Designing a minibinder against a UspA domain protein

The surface covered by the binder on this UspA domain protein from Syntrophomonadaceae consists mainly of a long loop, rich in prolines and hydrophobic side chains, and the helix that follows it. The binder is a helical miniprotein of 92 residues.

Target sequence: MFKKILVAIDGSEQSVKAARAAIDIASKNGGEIHLLHVVRPPAFDYSGVDFTGSMLPPEIPDYLIDEWSKVGQLILDKARKEVESEDVQTTIEVGMGDPAQVICDTAEKGNYELIVMGRRGVGGLGGLLLGSVSNRVLQLASCPVLIVH

Starting binder: NPDGPLSDEYRRRVQRRLNRILRRFDRNERRALRRNPGAPGSVRRRIRLHYAIYRNVARGLYDAILEQFPDQQSLFDRVFRALMRFLRELAA

The two are predicted to dock like this:
Amino acid sequence: MFKKILVAIDGSEQSVKAARAAIDIASKNGGEIHLLHVVRPPAFDYSGVDFTGSMLPPEIPDYLIDEWSKVGQLILDKARKEVESEDVQTTIEVGMGDPAQVICDTAEKGNYELIVMGRRGVGGLGGLLLGSVSNRVLQLASCPVLIVH
Amino acid sequence: NPDGPLSDEYRRRVQRRLNRILRRFDRNERRALRRNPGAPGSVRRRIRLHYAIYRNVARGLYDAILEQFPDQQSLFDRVFRALMRFLRELAA
């Protein structure tokens, strides 16, 4: 049970703790983990701005987008090094888009049996609040979700 | 080490480079508006929106590195060069 586990990584200590928990589960079941980090460059957040048919969004060159992808790859490499295990196959992936949607789509497409996430840091109320990404993943996911605290 | 990656002076130096980029976006925005003095309000709004987005791109790249890899000067150097290239292309 739980042989294919997806772990959401955001570079926080909590996401590394989540990856360690996923490693422990996978090792007991002969399973594997997939570490996913999703980049959403701020240039794509238009929540306060409406585009009309007469107003085209700006073109951001690929070489700037590549810089976000580079940082995302480094976050995953660091997390993999911190949690690597000889007994558990670990793969990594950088996704692009809305984090909750990409996490849930990746889990569904890859037939992952469990999503493992950490809490997204302290929200100013003592560290007990769910982050917005983890809250949305709990709403959208079609498989079990484990929140590691 | 007063000049180490986590020192106040190092953080101020990183911020000064970002502020230089942001000021160049501001100047380019003003130039673009001056070059279109009779333009409709929709064109002016587009110019302002695009430059707001460009400044947010610059801030976001710096914030991503500062949050996770503040001691990696080479990442800041790469981002600075990429943003300066972008500014030159916008000015052309």
């Amino acid at each position: 049970m739980f042989k294919k586990i997806l772990v959401a990584i955001d570079g926080s200590e909590q996401s590394v703790k989540a990856a360690r928990a996923a490693i422990d589960i996978a090792s007991k079941n002969g399973g594997e983990i997939h570490l996913l980090h999703v980049v959403r460059p701020p240039a794509f957040d238009y929540s306060g701005v409406d585009f009309t048919g007469s107003m085209l969004p700006p073109e951001i060159p690929d070489y700037l987008i590549d810089e976000w992808s580079k940082v995302g790859q480094l976050i995953l490499d660091k997390a993999r090094k911190e949690v690597e295990s000889e007994d558990v196959q670990t793969t990594i992936e950088v996704g692009m888009g809305d984090p909750a949607q990409v996490i849930c789509d990746t889990a569904e497409k890859g037939n992952y049996e469990l999503i493992v996430m950490g809490r997204r840091g302290v929200g100013g109320l003592g560290g007990l609040l769910l982050g917005s990404v983890s809250n949305r993943v709990l709403q959208l996911a079609s498989c079990p979700v484990l929140i590691v605290h | 080490n007063p000049d180490g990656p986590l020192s106040d002076e190092y953080r101020r130096r990183v911020q000064r480079r970002l502020n230089r980029i942001l000021r160049r976006f501001d100047r380019n925005e003003r130039r673009a508006l001056r070059r279109n003095p009779g333009a409709p309000g929709s064109v002016r709004r587009r110019i302002r929106l695009h430059y707001a987005i460009y400044r947010n791109v610059a801030r976001g790249l710096y914030d991503a590195i500062l949050e996770q890899f503040p001691d990696q000067q080479s990442l800041f150097d790469r981002v600075f060069r990429a943003l300066m290239r972008f500014l030159r292309e916008l000015a052309a």

At the outset, the binder's second helix runs along the target's loop, its third helix lies against the target's helix, and Phe69, in the binder's connecting loop, rests on the target's Val71, Leu74 and Ile75. Each mutant is compared with the template, meaning the best design so far, and all replacements are in the binder. The structures and effects described here all come from computation, and none has been checked by experiment.

With Asp71His, predicted binding is unchanged. Neither side chain makes a lasting contact with the target from this position in the connecting loop, and the template stays.

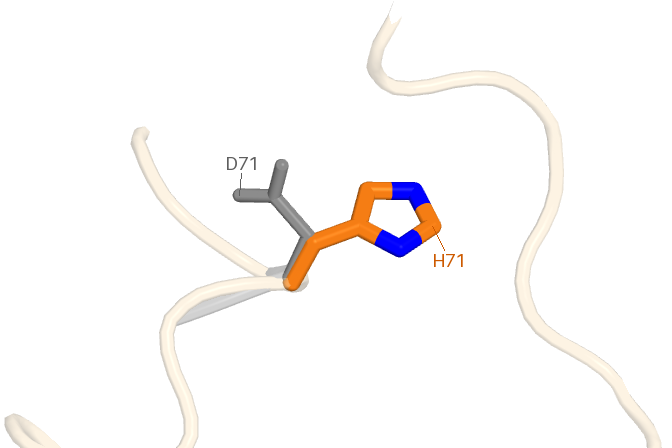
Asp71His, with no target residue near enough to draw; close-ups show the old side chain in gray, the new in orange and target residues in blue. The close-ups each come from a single predicted structure, whose polar contacts are dashed; the text goes by what most predictions agree on, which may be fewer bonds.

Phe69Glu is predicted to impair binding severely. Glutamate gives up the ring's contacts with the target's Val71, Leu74 and Ile75. The binder shifts, and its His50 loses a hydrogen bond to the backbone of the target's Leu56. A carboxylate is presumably a poor partner for this aliphatic patch.

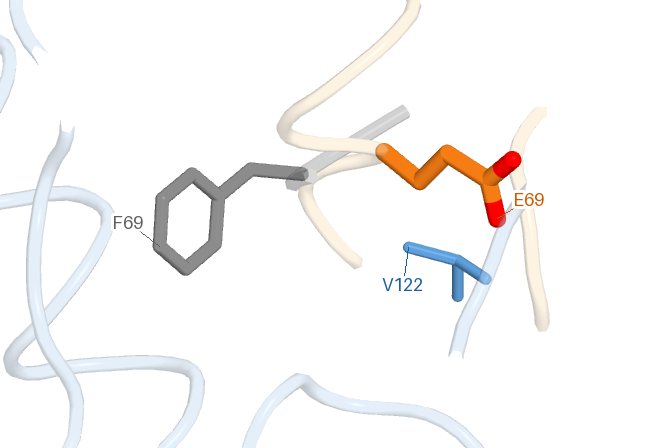
Phe69Glu, with the old binder overlaid on the new pose, near the target's Val122.

When Phe69Lys is combined with Arg85Asp, predicted binding is greatly reduced. The binder cannot be placed reliably, so the new contacts are unknown. The pair puts a charge where the ring met the aliphatic patch and removes the arginine that lay against the target's Tyr63; either could be responsible.

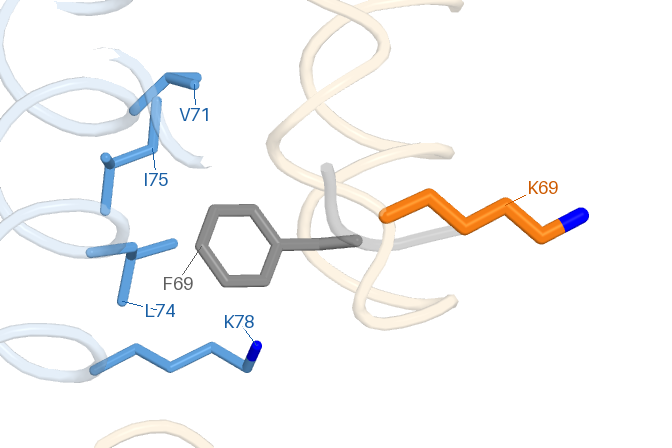
Phe69Lys beside the target's Val71, Leu74, Ile75 and Lys78.

Leu61Ala with Phe69Tyr leaves predicted binding about the same. In a shifted pose, the tyrosine keeps the target's Val71 and Ile75 and adds Trp68, while the alanine touches the target's Pro42 instead of Glu67 and Trp68. An aromatic ring seems to preserve the hydrophobic contact, but neither replacement is kept.

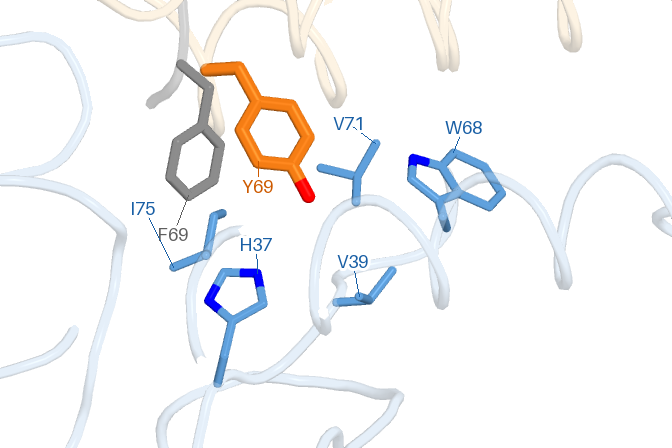
Phe69Tyr, with the old binder overlaid on the new pose, among the target's His37, Val39, Trp68, Val71 and Ile75.

Arg45Leu has no appreciable effect on predicted binding. The arginine, in the second helix, leans on the target's Met55, whereas leucine finds no stable partner. That contact appears dispensable.

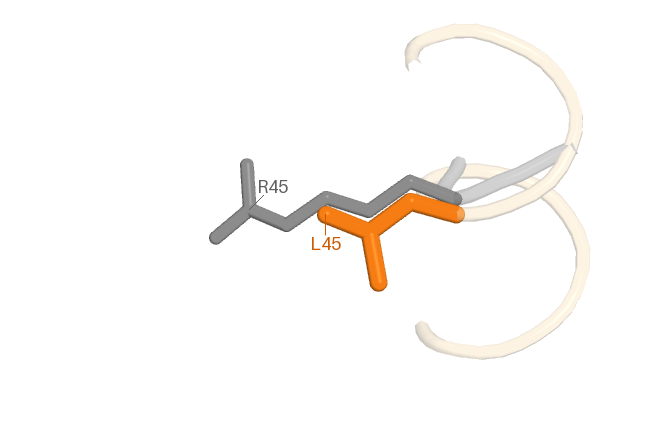
Arg45Leu, with the old binder overlaid on the new pose and no target residue near enough to draw.

For Arg13Glu with His50Lys, predicted binding is again unchanged. Position 13, in the first helix, has no steady contact before or after. Lysine retains the histidine's contact with the target's Pro58 but drops the hydrogen bond to the Leu56 backbone, which suggests that this bond is not essential.

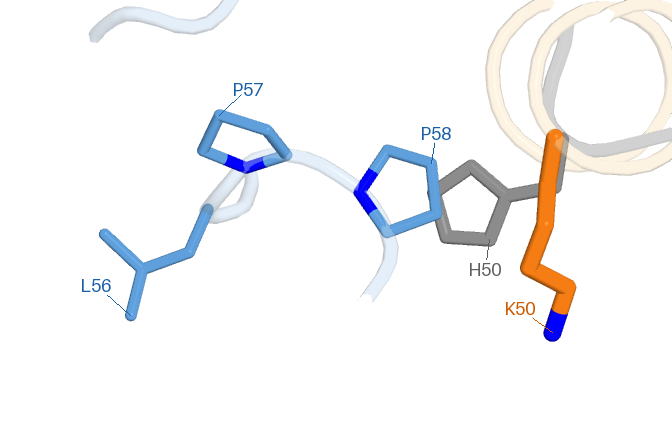
His50Lys beside the target's Leu56, Pro57 and Pro58.

Glu89Asp makes little difference to predicted binding. The shorter acid in the third helix still hydrogen-bonds to the target's Tyr63, although it no longer lies against that residue. Either carboxylate seems adequate, and the starting design remains the template.

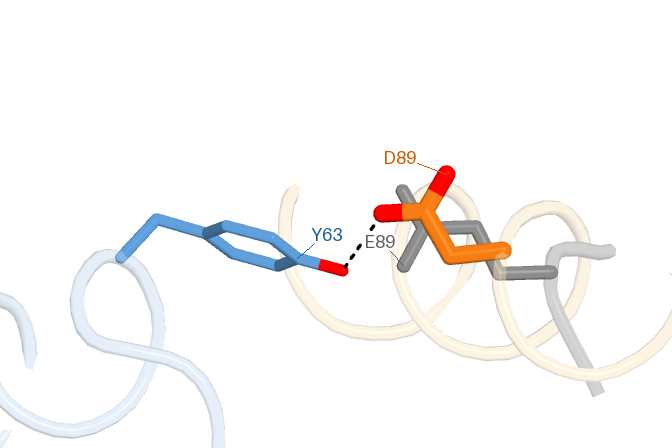
Glu89Asp beside the target's Tyr63.

Ser74Ala is predicted to improve binding. Neither residue has a steady target contact, so local contacts do not explain the gain. Alanine favors helices and may stabilize the beginning of the third helix. The pose also shifts: the binder's His50 trades the target's Leu56 and Pro58 for Met55, and the binder's Ile53 trades Pro58 for Phe51 and Pro57. This mutant becomes the template.

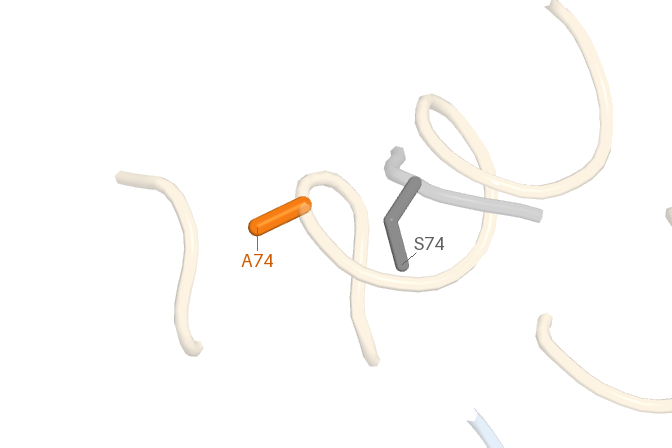
Ser74Ala, with the old binder overlaid on the new pose and no target residue near enough to draw.

Asn56Pro together with Ile65Val is predicted to impair binding markedly. Both lie in the second helix. Position 56 exchanges a hydrogen bond to the target's Tyr46 for contact with Pro42, position 65 moves from the target's Trp68 to Val71, and the binder shifts. A proline in mid-helix lacks the amide hydrogen the helix needs, making it the likelier cause, though the two are not tested apart.

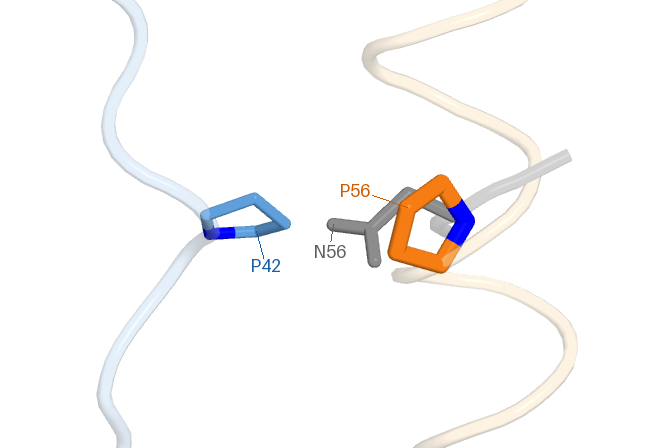
Asn56Pro, with the old binder overlaid on the new pose, beside the target's Pro42.

With Leu49His and Arg78Gln, predicted binding holds level. Histidine touches the target's Val49 as leucine did. Glutamine turns the salt bridge with the target's Glu67 into a hydrogen bond and stays against Val71, so a neutral donor may suffice here. The template is retained.

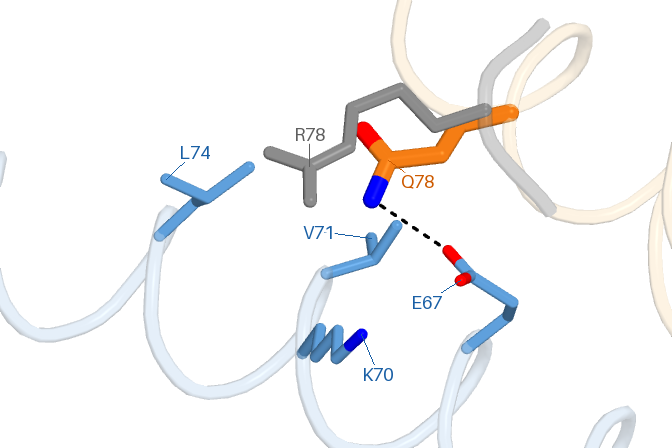
Arg78Gln with the target's Glu67, Lys70, Val71 and Leu74.

Asp71Ser plus Leu90His also leaves predicted binding unchanged. The aspartate only grazes the target's Val122 and Gly123, and serine is similarly tentative at Gly11, Ser12 and Val122. Near the end of the third helix, histidine loses the leucine's contact with the target's Pro58, at no evident cost.

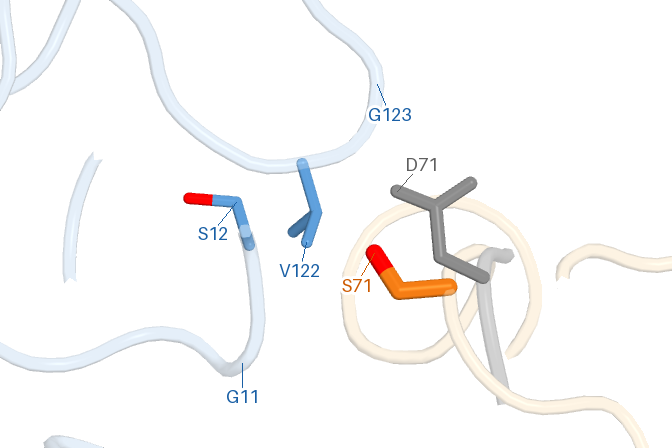
Asp71Ser near the target's Gly11, Ser12, Val122 and Gly123.

With Arg46Gln and Ile53Leu, predicted binding is improved. Where arginine lay against the target's Met55, glutamine hydrogen-bonds to the backbone of Gly48 and Asp50 and touches Val49. Leucine keeps the target's Tyr46 and Phe51 and exchanges Pro57 for Pro58, while the binder's Tyr54 gains a hydrogen bond to the backbone of the target's Leu56. An amide suits exposed loop backbone, and leucine is a better helix former than isoleucine, so both could contribute. The pair is carried forward.

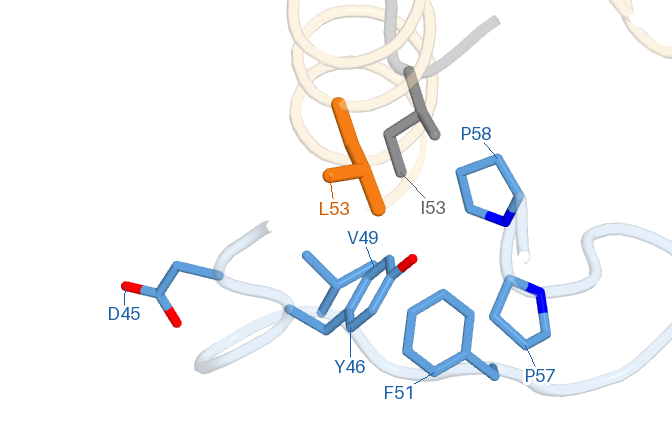
Ile53Leu among the target's Asp45, Tyr46, Val49, Phe51, Pro57 and Pro58.

Phe69Leu is predicted to impair binding sharply. In this template the ring contacts the target's Trp68, Val71 and Ile75, whereas leucine reaches Leu74 and Ile75. The pose shifts, and the binder's distant Gln46 loses its hydrogen bond to the target's Gly48. In this setting, the smaller side chain may be too little to hold the connecting loop in place.

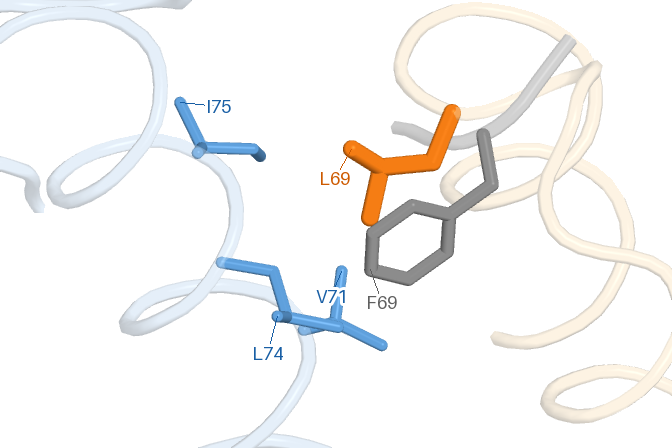
Phe69Leu, with the old binder overlaid on the new pose, beside the target's Val71, Leu74 and Ile75.

Phe69Leu combined with Asp71His is predicted to improve binding. Leucine now touches just the target's Val71, but histidine settles against Gly11 and Ser12, where aspartate had no stable contact. The binder's Gln68 gives up hydrogen bonds to the target's Val38 and Trp68 and lies against Arg40 and Trp68. Since histidine is the only difference from the preceding mutant, it accounts for the recovery, perhaps by giving the loop another foothold. Yet it did nothing for the starting design, so its value appears to depend on context. Both replacements enter the template.

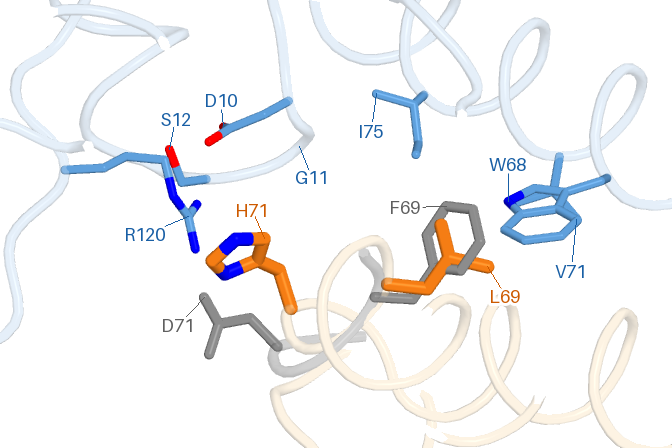
Phe69Leu and Asp71His with the target's Asp10, Gly11, Ser12, Trp68, Val71, Ile75 and Arg120.

Gly60Val with Leu90Tyr produces no real change in predicted binding. Valine, in the second helix, makes proper contact with the target's Pro42 and Phe44, which glycine only brushes, while tyrosine loses the target's Pro58. The effects may cancel or both be small, and neither replacement is adopted.

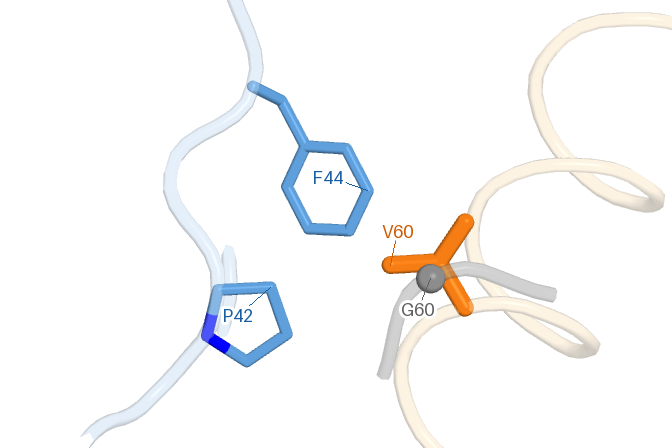
Gly60Val beside the target's Pro42 and Phe44.

For Leu61His with Phe86Gln, predicted binding is drastically reduced. No trustworthy placement of the binder emerges. In the template, Leu61 nestles among the target's Pro42, Phe44, Ile60 and Leu64, and Phe86 covers the target from Pro58 to Pro61, plus Tyr63. Polar side chains probably suit these hydrophobic sites poorly. The blame cannot be divided, although an earlier mutant tolerated alanine at position 61.

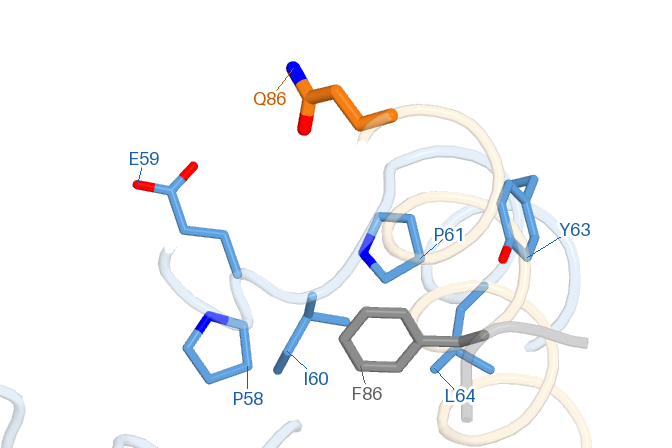
Phe86Gln, with the mutant overlaid on the earlier pose, beside the target's Pro58, Glu59, Ile60, Pro61, Tyr63 and Leu64.

Leu49Val leaves predicted binding where it was. Leucine here only skims the target's Gly48 and Val49. Valine makes firmer contact with the latter, but the binder's Gln46 loses its own contact with that residue. The template stands.

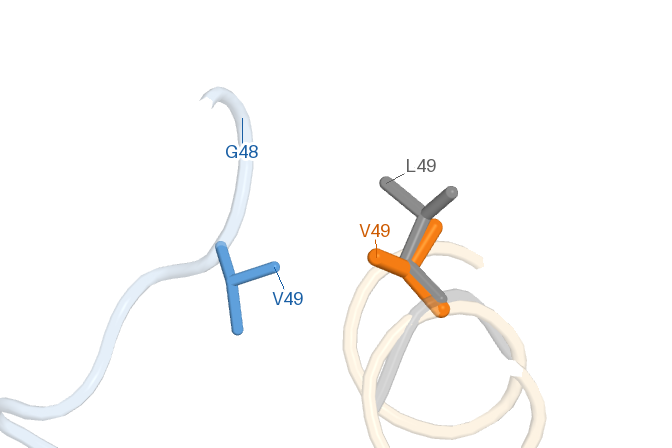
Leu49Val beside the target's Gly48 and Val49.

Gln68Lys with Pro70Tyr is predicted to impair binding strongly. Lysine, at the end of the second helix, stays against the target's Trp68 but loses the glutamine's contact with Arg40, including a backbone hydrogen bond. Position 70 has no steady contact either way, and the binder's Gln46 loses its hydrogen bonds to the target's Gly48 and Asp50. A positive charge near the arginine, or a connecting loop loosened by losing its proline, could explain the result.

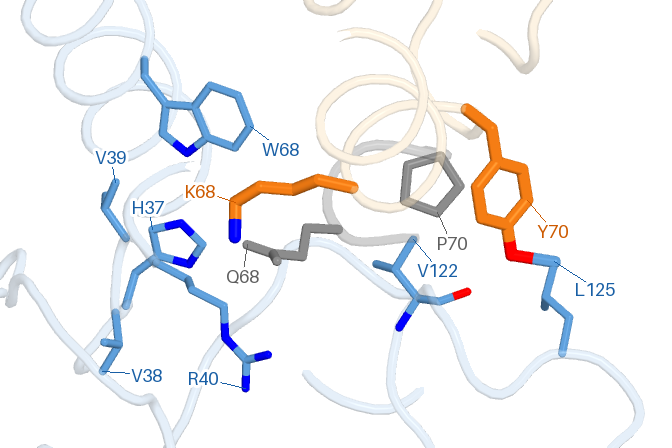
Gln68Lys and Pro70Tyr near the target's His37, Val38, Val39, Arg40, Trp68, Val122 and Leu125.

The best design overall carries Arg46Gln, Ile53Leu, Phe69Leu, Asp71His and Ser74Ala. Its predicted binding is greatly improved over the start, and its interface is modelled with confidence.

Final binder: NPDGPLSDEYRRRVQRRLNRILRRFDRNERRALRRNPGAPGSVRRQIRLHYALYRNVARGLYDAILEQLPHQQALFDRVFRALMRFLRELAA

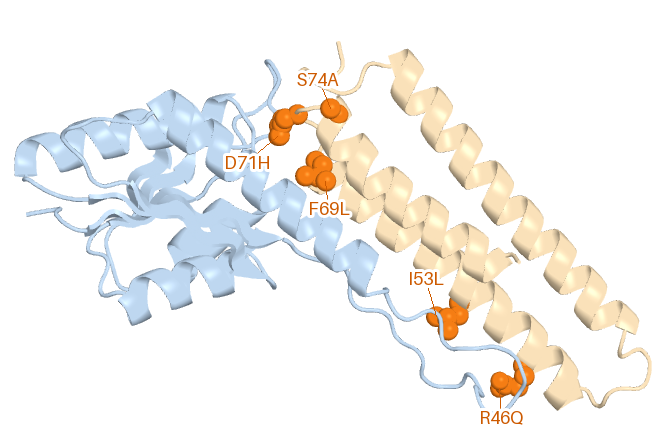
The final complex, with the target in pale blue, the binder in pale orange and the side chains that differ from the start as orange spheres.

For this target, the predictions favor a hydrophobic center with polar contacts around it. The binder's Leu53, Val57, Leu61 and Phe86 cover the target's aromatic and proline-rich loop, while the binder's Ile65, Leu75 and Val79 meet the target's helix between Trp68 and Ile75. Binder position 69 is best served by an aromatic ring, or by leucine if histidine is present at 71 to reach the target's Gly11 and Ser12. Alanine is preferred to serine at binder position 74, apparently for indirect reasons.

Around that center, the predictions favor glutamines at binder positions 46 and 68, where they hydrogen-bond to the target's backbone, though neither is tested alone. Arginine or glutamine at binder position 78 serves the target's Glu67, and either acid at 89 serves its Tyr63. Binder positions 45, 49 and 90 are comparatively permissive. The predictions argue against a charge at 69, leucine there without His71, and, on the evidence of paired replacements, proline within the second helix, polar residues at both 61 and 86, and giving up Gln68 and Pro70 together.